User: The target is the GtfA extended beta-sheet meander domain-containing protein from Lactococcus lactis subsp. cremoris.

Target sequence: MTIYNFNKGIGWASSGVEYAQAYRSNIFKKNKQIAKFIFTDMFQENLQPMAQNIGFEDDEIIWLYQSFTDVRISPTTFSVKDLEKEITFTIKEKKTSTNSVTYISEENGIRLMAYLDKVATDKVYKTELLVNGKLIQRDYYTYVKTFSEYFKPVDNSARLFQRRFFNDNGSVAYEELLNTRIAS

Starting minibinder: NIDITLAIALLAAYLYLKFGKPGTFTLEVDDDDDDDTEVYEITVKRDDDGNIIVTVTDEDGETIQTIIIYPR

Folding the sequences together gives this model.
């Protein structure tokens, strides 16, 4: 029987054991007990040193959000130069600050803000795409784009309605669709 | 709440792939600070194209979340 320990994120004590046990009772009645540790960290930071420092063996860990992709846990190595190769709009202006680079289009208010790693300041871990001042997309990177979030404007806020999680080659491995309310 | 239901939905899909059993189960989630329990129904199935479809449905029968996992 395999016991699955559900953890909200690395560095937190498990609080999801009840969810794993409830699901397990429906599926695992005959299995021999083996411990696995499920972590729900998204691909927003390098997790490999934290897991190793805590002492988990690689075969004990399930990185849940990566388990349906072929992307590996990796430090942030995607560069500003790599990002600039992917920009599809004509850049009017490039603004550099301490931990970000902003690209402003000649077209209809397109703005791309790239967030830089605090240590390797030529590496990008996140971008935000704004159209007419409204957030419509976030992309997340380690060595490749790992996932994207898509937003609709709602009043003065941005509502998440879709996420896409990518394979190493950029194809969509899985996606999440969120229902919007009837009244928008 | 959405991230909790996504994590549980992905877990359901992971276990489906590992053990090959489609299923429906109920998830109860306590809200912070108000002691109310949110109840969700989570259904895992494979569609005609071979995708794994996980559907999260609230107590009113409304689908609030759908996860589509594509075959490799």
């Amino acid at each position: 029987m395999t016991i699955y320990n559900f953890n909200k994120g690395i560095g937190w004590a498990s609080s999801g054991v009840e969810y794993a046990q409830a699901y397990r009772s429906n599926i695992f009645k005959k299995n021999k007990q083996i411990a696995k540790f499920i972590f729900t960290d998204m691909f927003q930071e390098n997790l490999q040193p934290m897991a190793q420092n805590i002492g988990f063996e690689d075969d004990e860990i399930i990185w849940l959000y990566q388990s349906f992709t072929d992307v590996r846990i990796s430090p942030t190595t995607f560069s500003v130069k790599d990002l600039e190769k992917e920009i599809t709009f004509t850049i009017k202006e490039k603004k550099t600050s301490t931990n970000s680079v902003t690209y402003i289009s000649e077209e209809n208010g397109i703005r791309l803000m790239a967030y830089l790693d605090k240590v390797a300041t030529d590496k990008v871990y996140k971008t935000e795409l704004l159209v007419n001042g409204k957030l419509i997309q976030r992309d997340y990177y380690t060595y490749v784009k790992t996932f994207s979030e898509y937003f609709k404007p709602v009043d003065n806020s941005a509502r998440l309605f879709q996420r896409r999680f990518f394979n190493d080659n950029g194809s969509v491995a899985y996606e999440e669709l969120l229902n919007t309310r009837i009244a928008s | 709440n959405i991230d909790i239901t996504l994590a549980i939905a992905l877990l359901a899909a992971y276990l489906y792939l590992k053990f090959g059993k489609p299923g429906t189960f109920t998830l109860e989630v306590d809200d912070d600070d108000d002691d109310d329990t949110e109840v969700y129904e989570i259904t895992v199935k494979r569609d005609d194209d071979g995708n794994i479809i996980v559907t999260v449905t609230d107590e009113d029968g409304e689908t609030i979340q759908t996860i589509i996992i594509y075959p490799r």

Reply: All structures and binding effects here are predicted by computation, not measured experimentally.

User: What comes of giving the binder isoleucine in place of Thr57, valine in place of Ile67 and leucine in place of Ile69?

Reply: Predicted affinity is about the same, so the starting design remains the parent sequence, the one each step builds on. The similar hydrophobic side chains keep their partners along the binder's fourth strand: target Glu176 for position 67, and target Phe68 and Tyr174 for 69. Position 57 has no stable contact either way.

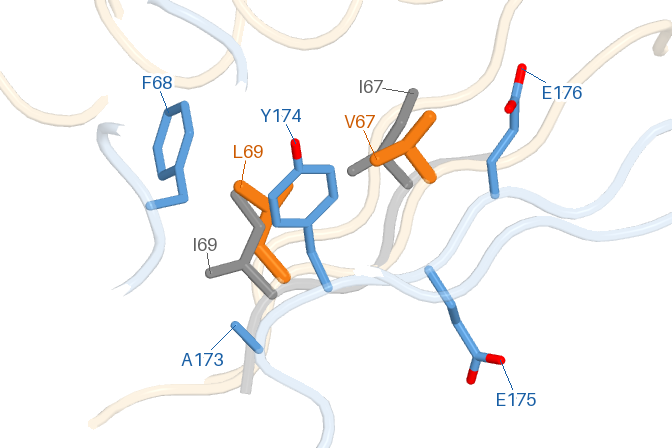
Leucine in place of Ile69 and valine in place of Ile67 (old gray, new orange), with target Phe68, Tyr174 and Glu176 (blue). Dashes in these pictures mark polar contacts in a single prediction; a bond that most other predictions lack is treated as absent in the text.

User: And valine in place of both Ile4 and Ile64, with threonine in place of Tyr70?

Reply: Predicted affinity falls. Binder Tyr70 lies against target Val172, Tyr174 and Glu175 and hydrogen-bonds to Glu175, while the smaller threonine keeps only the backbone bond to target Ala173. That loss is the likeliest cause, though the valines could contribute.

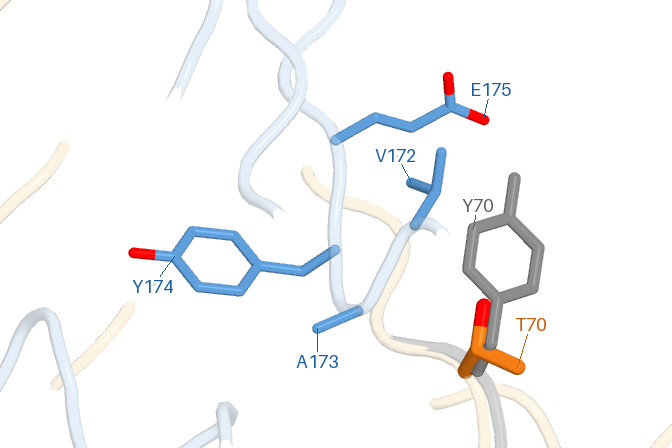
Threonine in place of Tyr70, with target Val172 through Glu175.

User: What about isoleucine in place of Thr66, leucine in place of Ile69 and glutamine in place of Arg72?

Reply: Predicted affinity holds level. Position 66 keeps its backbone bond to target Leu177, and 69 keeps its aromatic neighbors. The binder's last residue trades hydrogen bonds to the backbone of target Phe68 and Thr69 for one to Asn167.

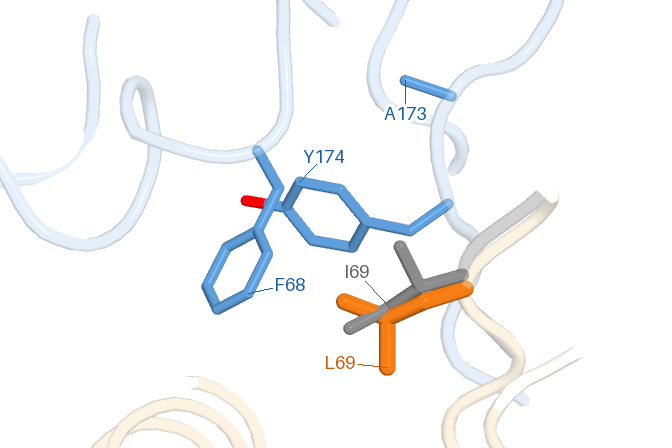
Leucine in place of Ile69, with target Phe68 and Tyr174.

User: What does alanine in place of Leu10 do?

Reply: It is predicted to bind about as well. This helix position loses target Phe68 but still reaches Leu64, Tyr65 and Tyr174. Nearby contacts rearrange, with binder Tyr14 meeting target Leu64 and Ser67, which may compensate.

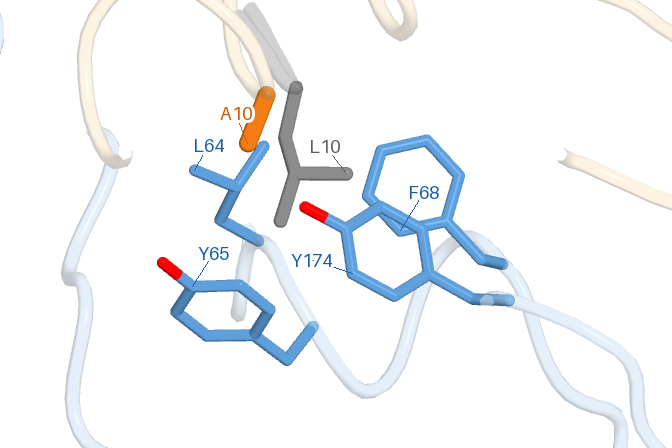
Alanine in place of Leu10, with target Leu64, Tyr65, Phe68 and Tyr174.

User: And methionine in place of both Leu17 and Ile67, with alanine in place of Phe19?

Reply: Predicted affinity hardly moves, so the parent sequence is still the original. Binder Met17 stays against target Phe68, Met67 shifts from target Glu176 to Tyr174, and Ala19 rests on target Tyr4, which the phenylalanine only grazes.

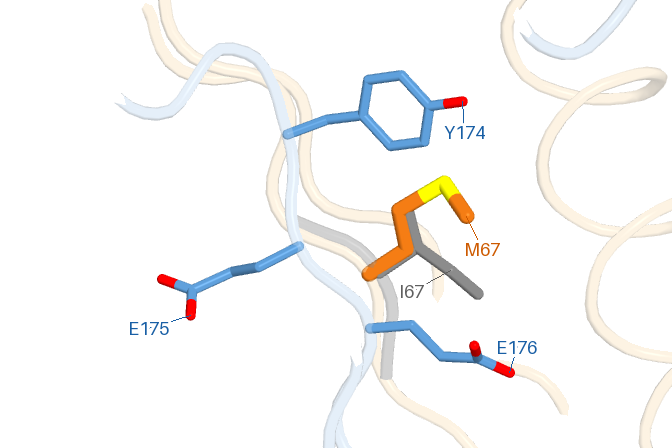
Methionine in place of Ile67, with target Tyr174 through Glu176.

User: How about glutamate in place of Asp3, phenylalanine in place of Gly23 and leucine in place of Ile69?

Reply: This design is predicted to bind better and becomes the parent sequence. Binder Leu11 gains hydrophobic contacts with target Ile38 and Leu64, which may help. The mutated sites themselves offer no explanation: position 3 loses its salt bridge to target Arg163, 23 makes no lasting contact, and 69 keeps the same partners. No single mutation can take the credit.

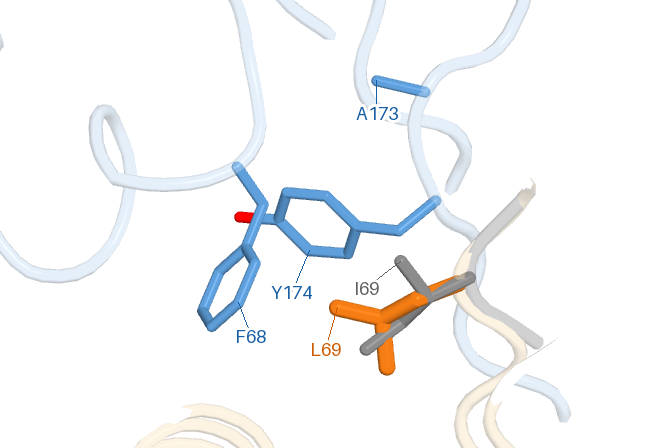
Leucine in place of Ile69, with target Phe68, Ala173 and Tyr174.

User: What happens with lysine in place of Leu15?

Reply: There is no clear predicted gain or loss. This helix position lets go of target Tyr4, suggesting that the contact is dispensable.

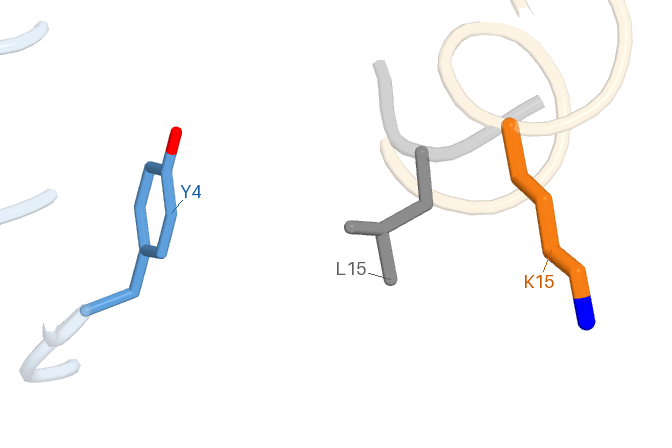
Lysine in place of Leu15, with target Tyr4.

User: And asparagine in place of Leu6?

Reply: Predicted affinity is much the same. Leucine reaches from the helix to lean on target Tyr65 and Glu176, and asparagine's amide hydrogen-bonds to both. Those bonds may offset losses elsewhere, including binder Leu11's contacts with target Ile38 and Leu64.

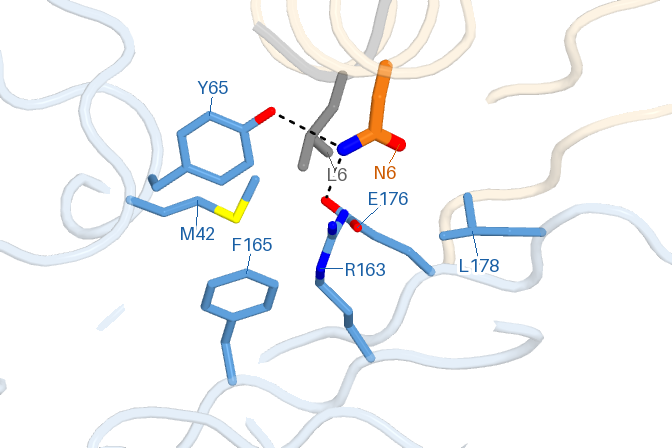
Asparagine in place of Leu6, with target Tyr65 and Glu176.

User: What about lysine in place of Arg72?

Reply: This step leaves predicted affinity roughly unchanged. In the current parent sequence, Arg72 forms a salt bridge with target Asp70. Lysine keeps the charge but only brushes that residue, so the bridge seems to add little.

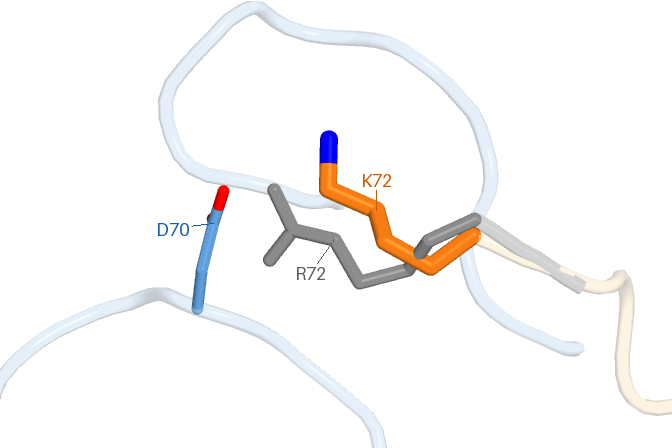
Lysine in place of Arg72, with target Asp70.

User: How does the binder fare with tryptophan in place of both Ile2 and Leu10, plus serine in place of Ala13?

Reply: It is predicted to bind far worse. Binder Trp10 keeps target Leu64 and Phe68 but loses Tyr65 and Tyr174. Position 2 moves from target Leu178 to Thr180, while Ser13 still meets target Phe68. Binder Leu6 and Leu11 also lose contacts, so the bulky rings may unseat the helix, though no mutation is isolated here.

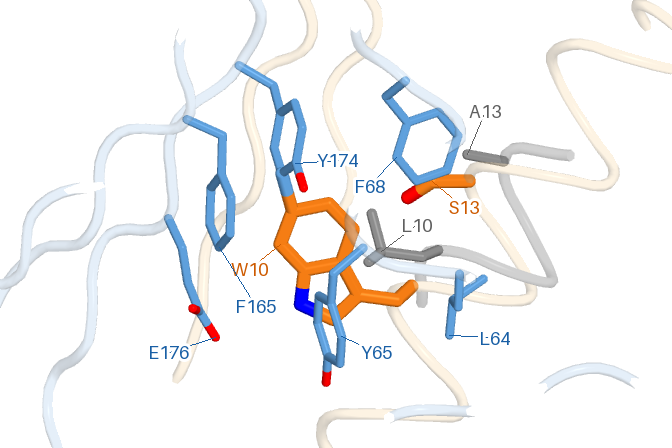
Tryptophan in place of Leu10 and serine in place of Ala13, with target Leu64, Tyr65, Phe68 and Tyr174.

User: And tryptophan in place of Ile4, threonine in place of Asp30 and tyrosine in place of Arg72?

Reply: Predicted affinity is lower. Binder Tyr72 loses the salt bridge to target Asp70, and positions 4 and 30 have no persistent contact before or after. Since lysine gives up that bridge with little effect, the contacts leave this result unexplained.

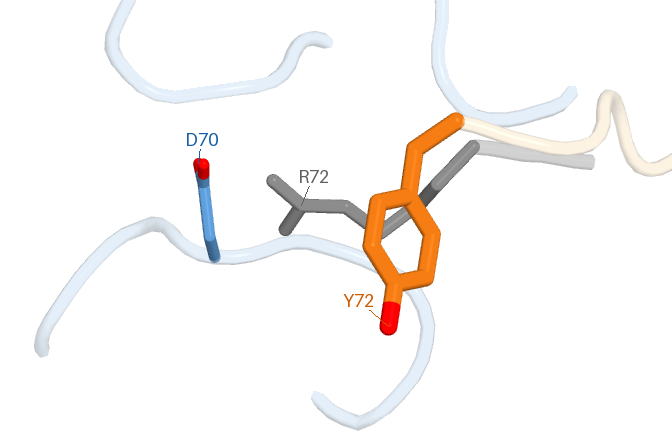
Tyrosine in place of Arg72, with target Asp70.

User: What about phenylalanine in place of Leu6?

Reply: Predicted affinity rises, and the mutation joins the parent sequence. The ring keeps leucine's contacts with target Tyr65 and Glu176 and adds Met42, Phe165 and Tyr174. It probably fills this largely aromatic pocket more completely than leucine or asparagine.

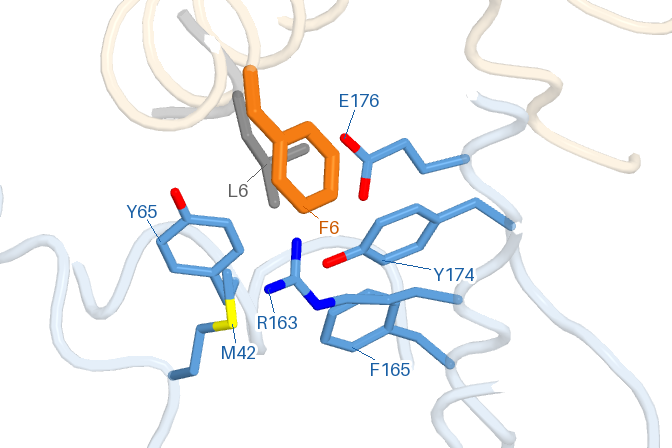
Phenylalanine in place of Leu6, with target Met42, Tyr65, Phe165, Tyr174 and Glu176.

User: And valine in place of both Ile53 and Ile67, with leucine in place of Gln65?

Reply: The step brings a predicted loss. Binder Leu65 still touches target Glu176 and Leu178 but cannot make glutamine's hydrogen bond to Glu176. The shorter Val67 slips off that glutamate too, and position 53 stays out of the interface. Valine at 67 is tolerated in the first step, which points tentatively to the missing bond.

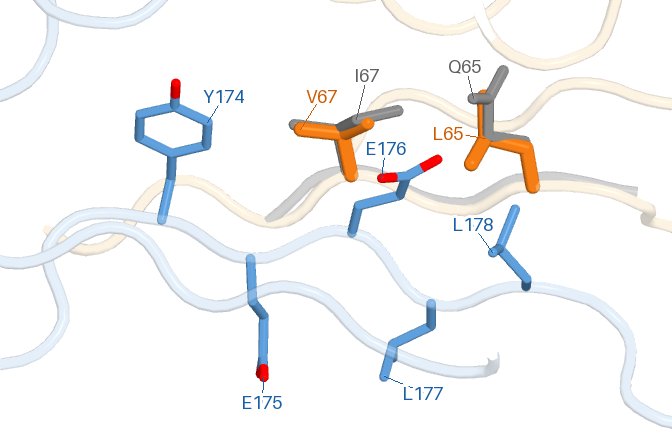
Leucine in place of Gln65 and valine in place of Ile67, with target Tyr174 through Leu178.

User: What follows from tyrosine in place of Thr63, asparagine in place of Ile64 and lysine in place of Arg72?

Reply: The design is predicted to bind worse. Position 64 loses its backbone bond to target Asn179, and 63 loses its faint contact there. Binder Lys72 gains a backbone bond to target Ala173 and a salt bridge to Glu175, but these apparently cannot make up for loosening the strand's other end.

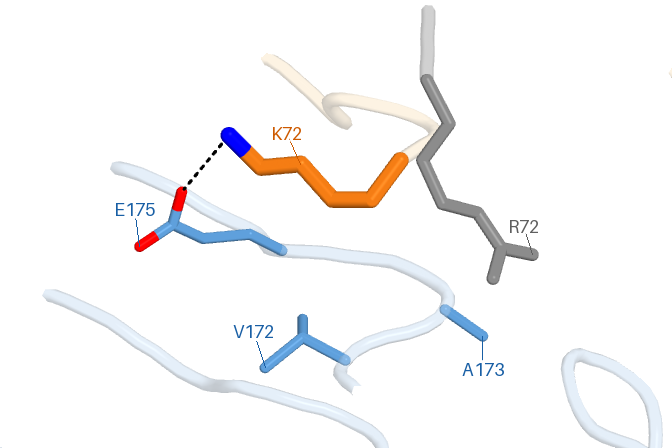
Lysine in place of Arg72, with the old binder laid onto the new pose beside target Val172, Ala173 and Glu175.

User: How about aspartate in place of Phe6, isoleucine in place of Tyr14 and asparagine in place of Thr66?

Reply: Predicted affinity falls sharply. Binder Asp6 hydrogen-bonds to target Tyr65 and pairs with Arg163, but abandons Met42, Phe165 and Tyr174 and puts negative charge near Glu176. Binder Ile14 meets target Phe68, and position 66 keeps its backbone bond. An emptied pocket and charge repulsion are plausible causes, though the other mutations may contribute.

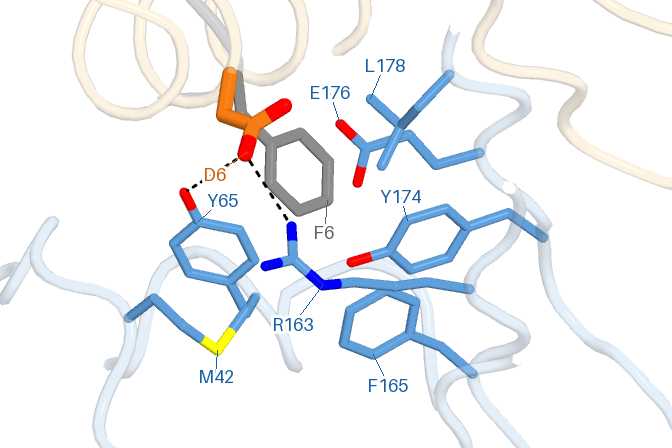
Aspartate in place of Phe6, with target Tyr65, Arg163, Phe165 and Glu176.

User: Which design comes out best overall?

Reply: The last parent sequence, which is predicted to bind better than the start, with a confidently modelled interface. It carries glutamate in place of Asp3, phenylalanine in place of both Leu6 and Gly23, and leucine in place of Ile69.

Final sequence: NIEITFAIALLAAYLYLKFGKPFTFTLEVDDDDDDDTEVYEITVKRDDDGNIIVTVTDEDGETIQTIILYPR

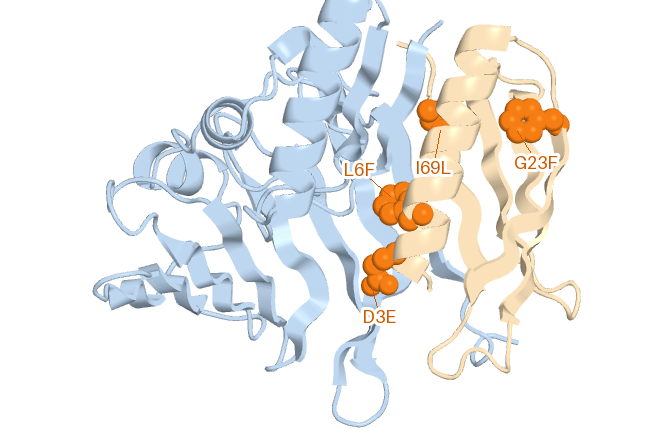
The final complex, with the target pale blue, the binder pale orange and the changed side chains as orange spheres.

User: What does this target want from a binder?

Reply: The predictions favor a hydrophobic helix face beside a strand that pairs with the target's backbone. On the helix, the clearest preference is phenylalanine at 6, among target Met42, Tyr65, Phe165 and Tyr174. Binder Leu10, Leu11, Ala13 and Leu17 cover the nonpolar patch around target Leu64 and Phe68, with alanine tolerated at 10.

On the strand, binder positions 64, 66, 68 and 70 make backbone bonds to target Asn179, Leu177, Glu175 and Ala173. The favored side chains are hydrogen-bonding glutamine at 65, nonpolar ones at 67 and 69, and tyrosine at 70 for its ring and hydroxyl. Salt bridges from positions 3 and 72 appear optional.

The predictions disfavor designs with aspartate at 6, tryptophan at 2 and 10, asparagine at 64, leucine at 65 or threonine at 70, although each warning comes from a step with several mutations.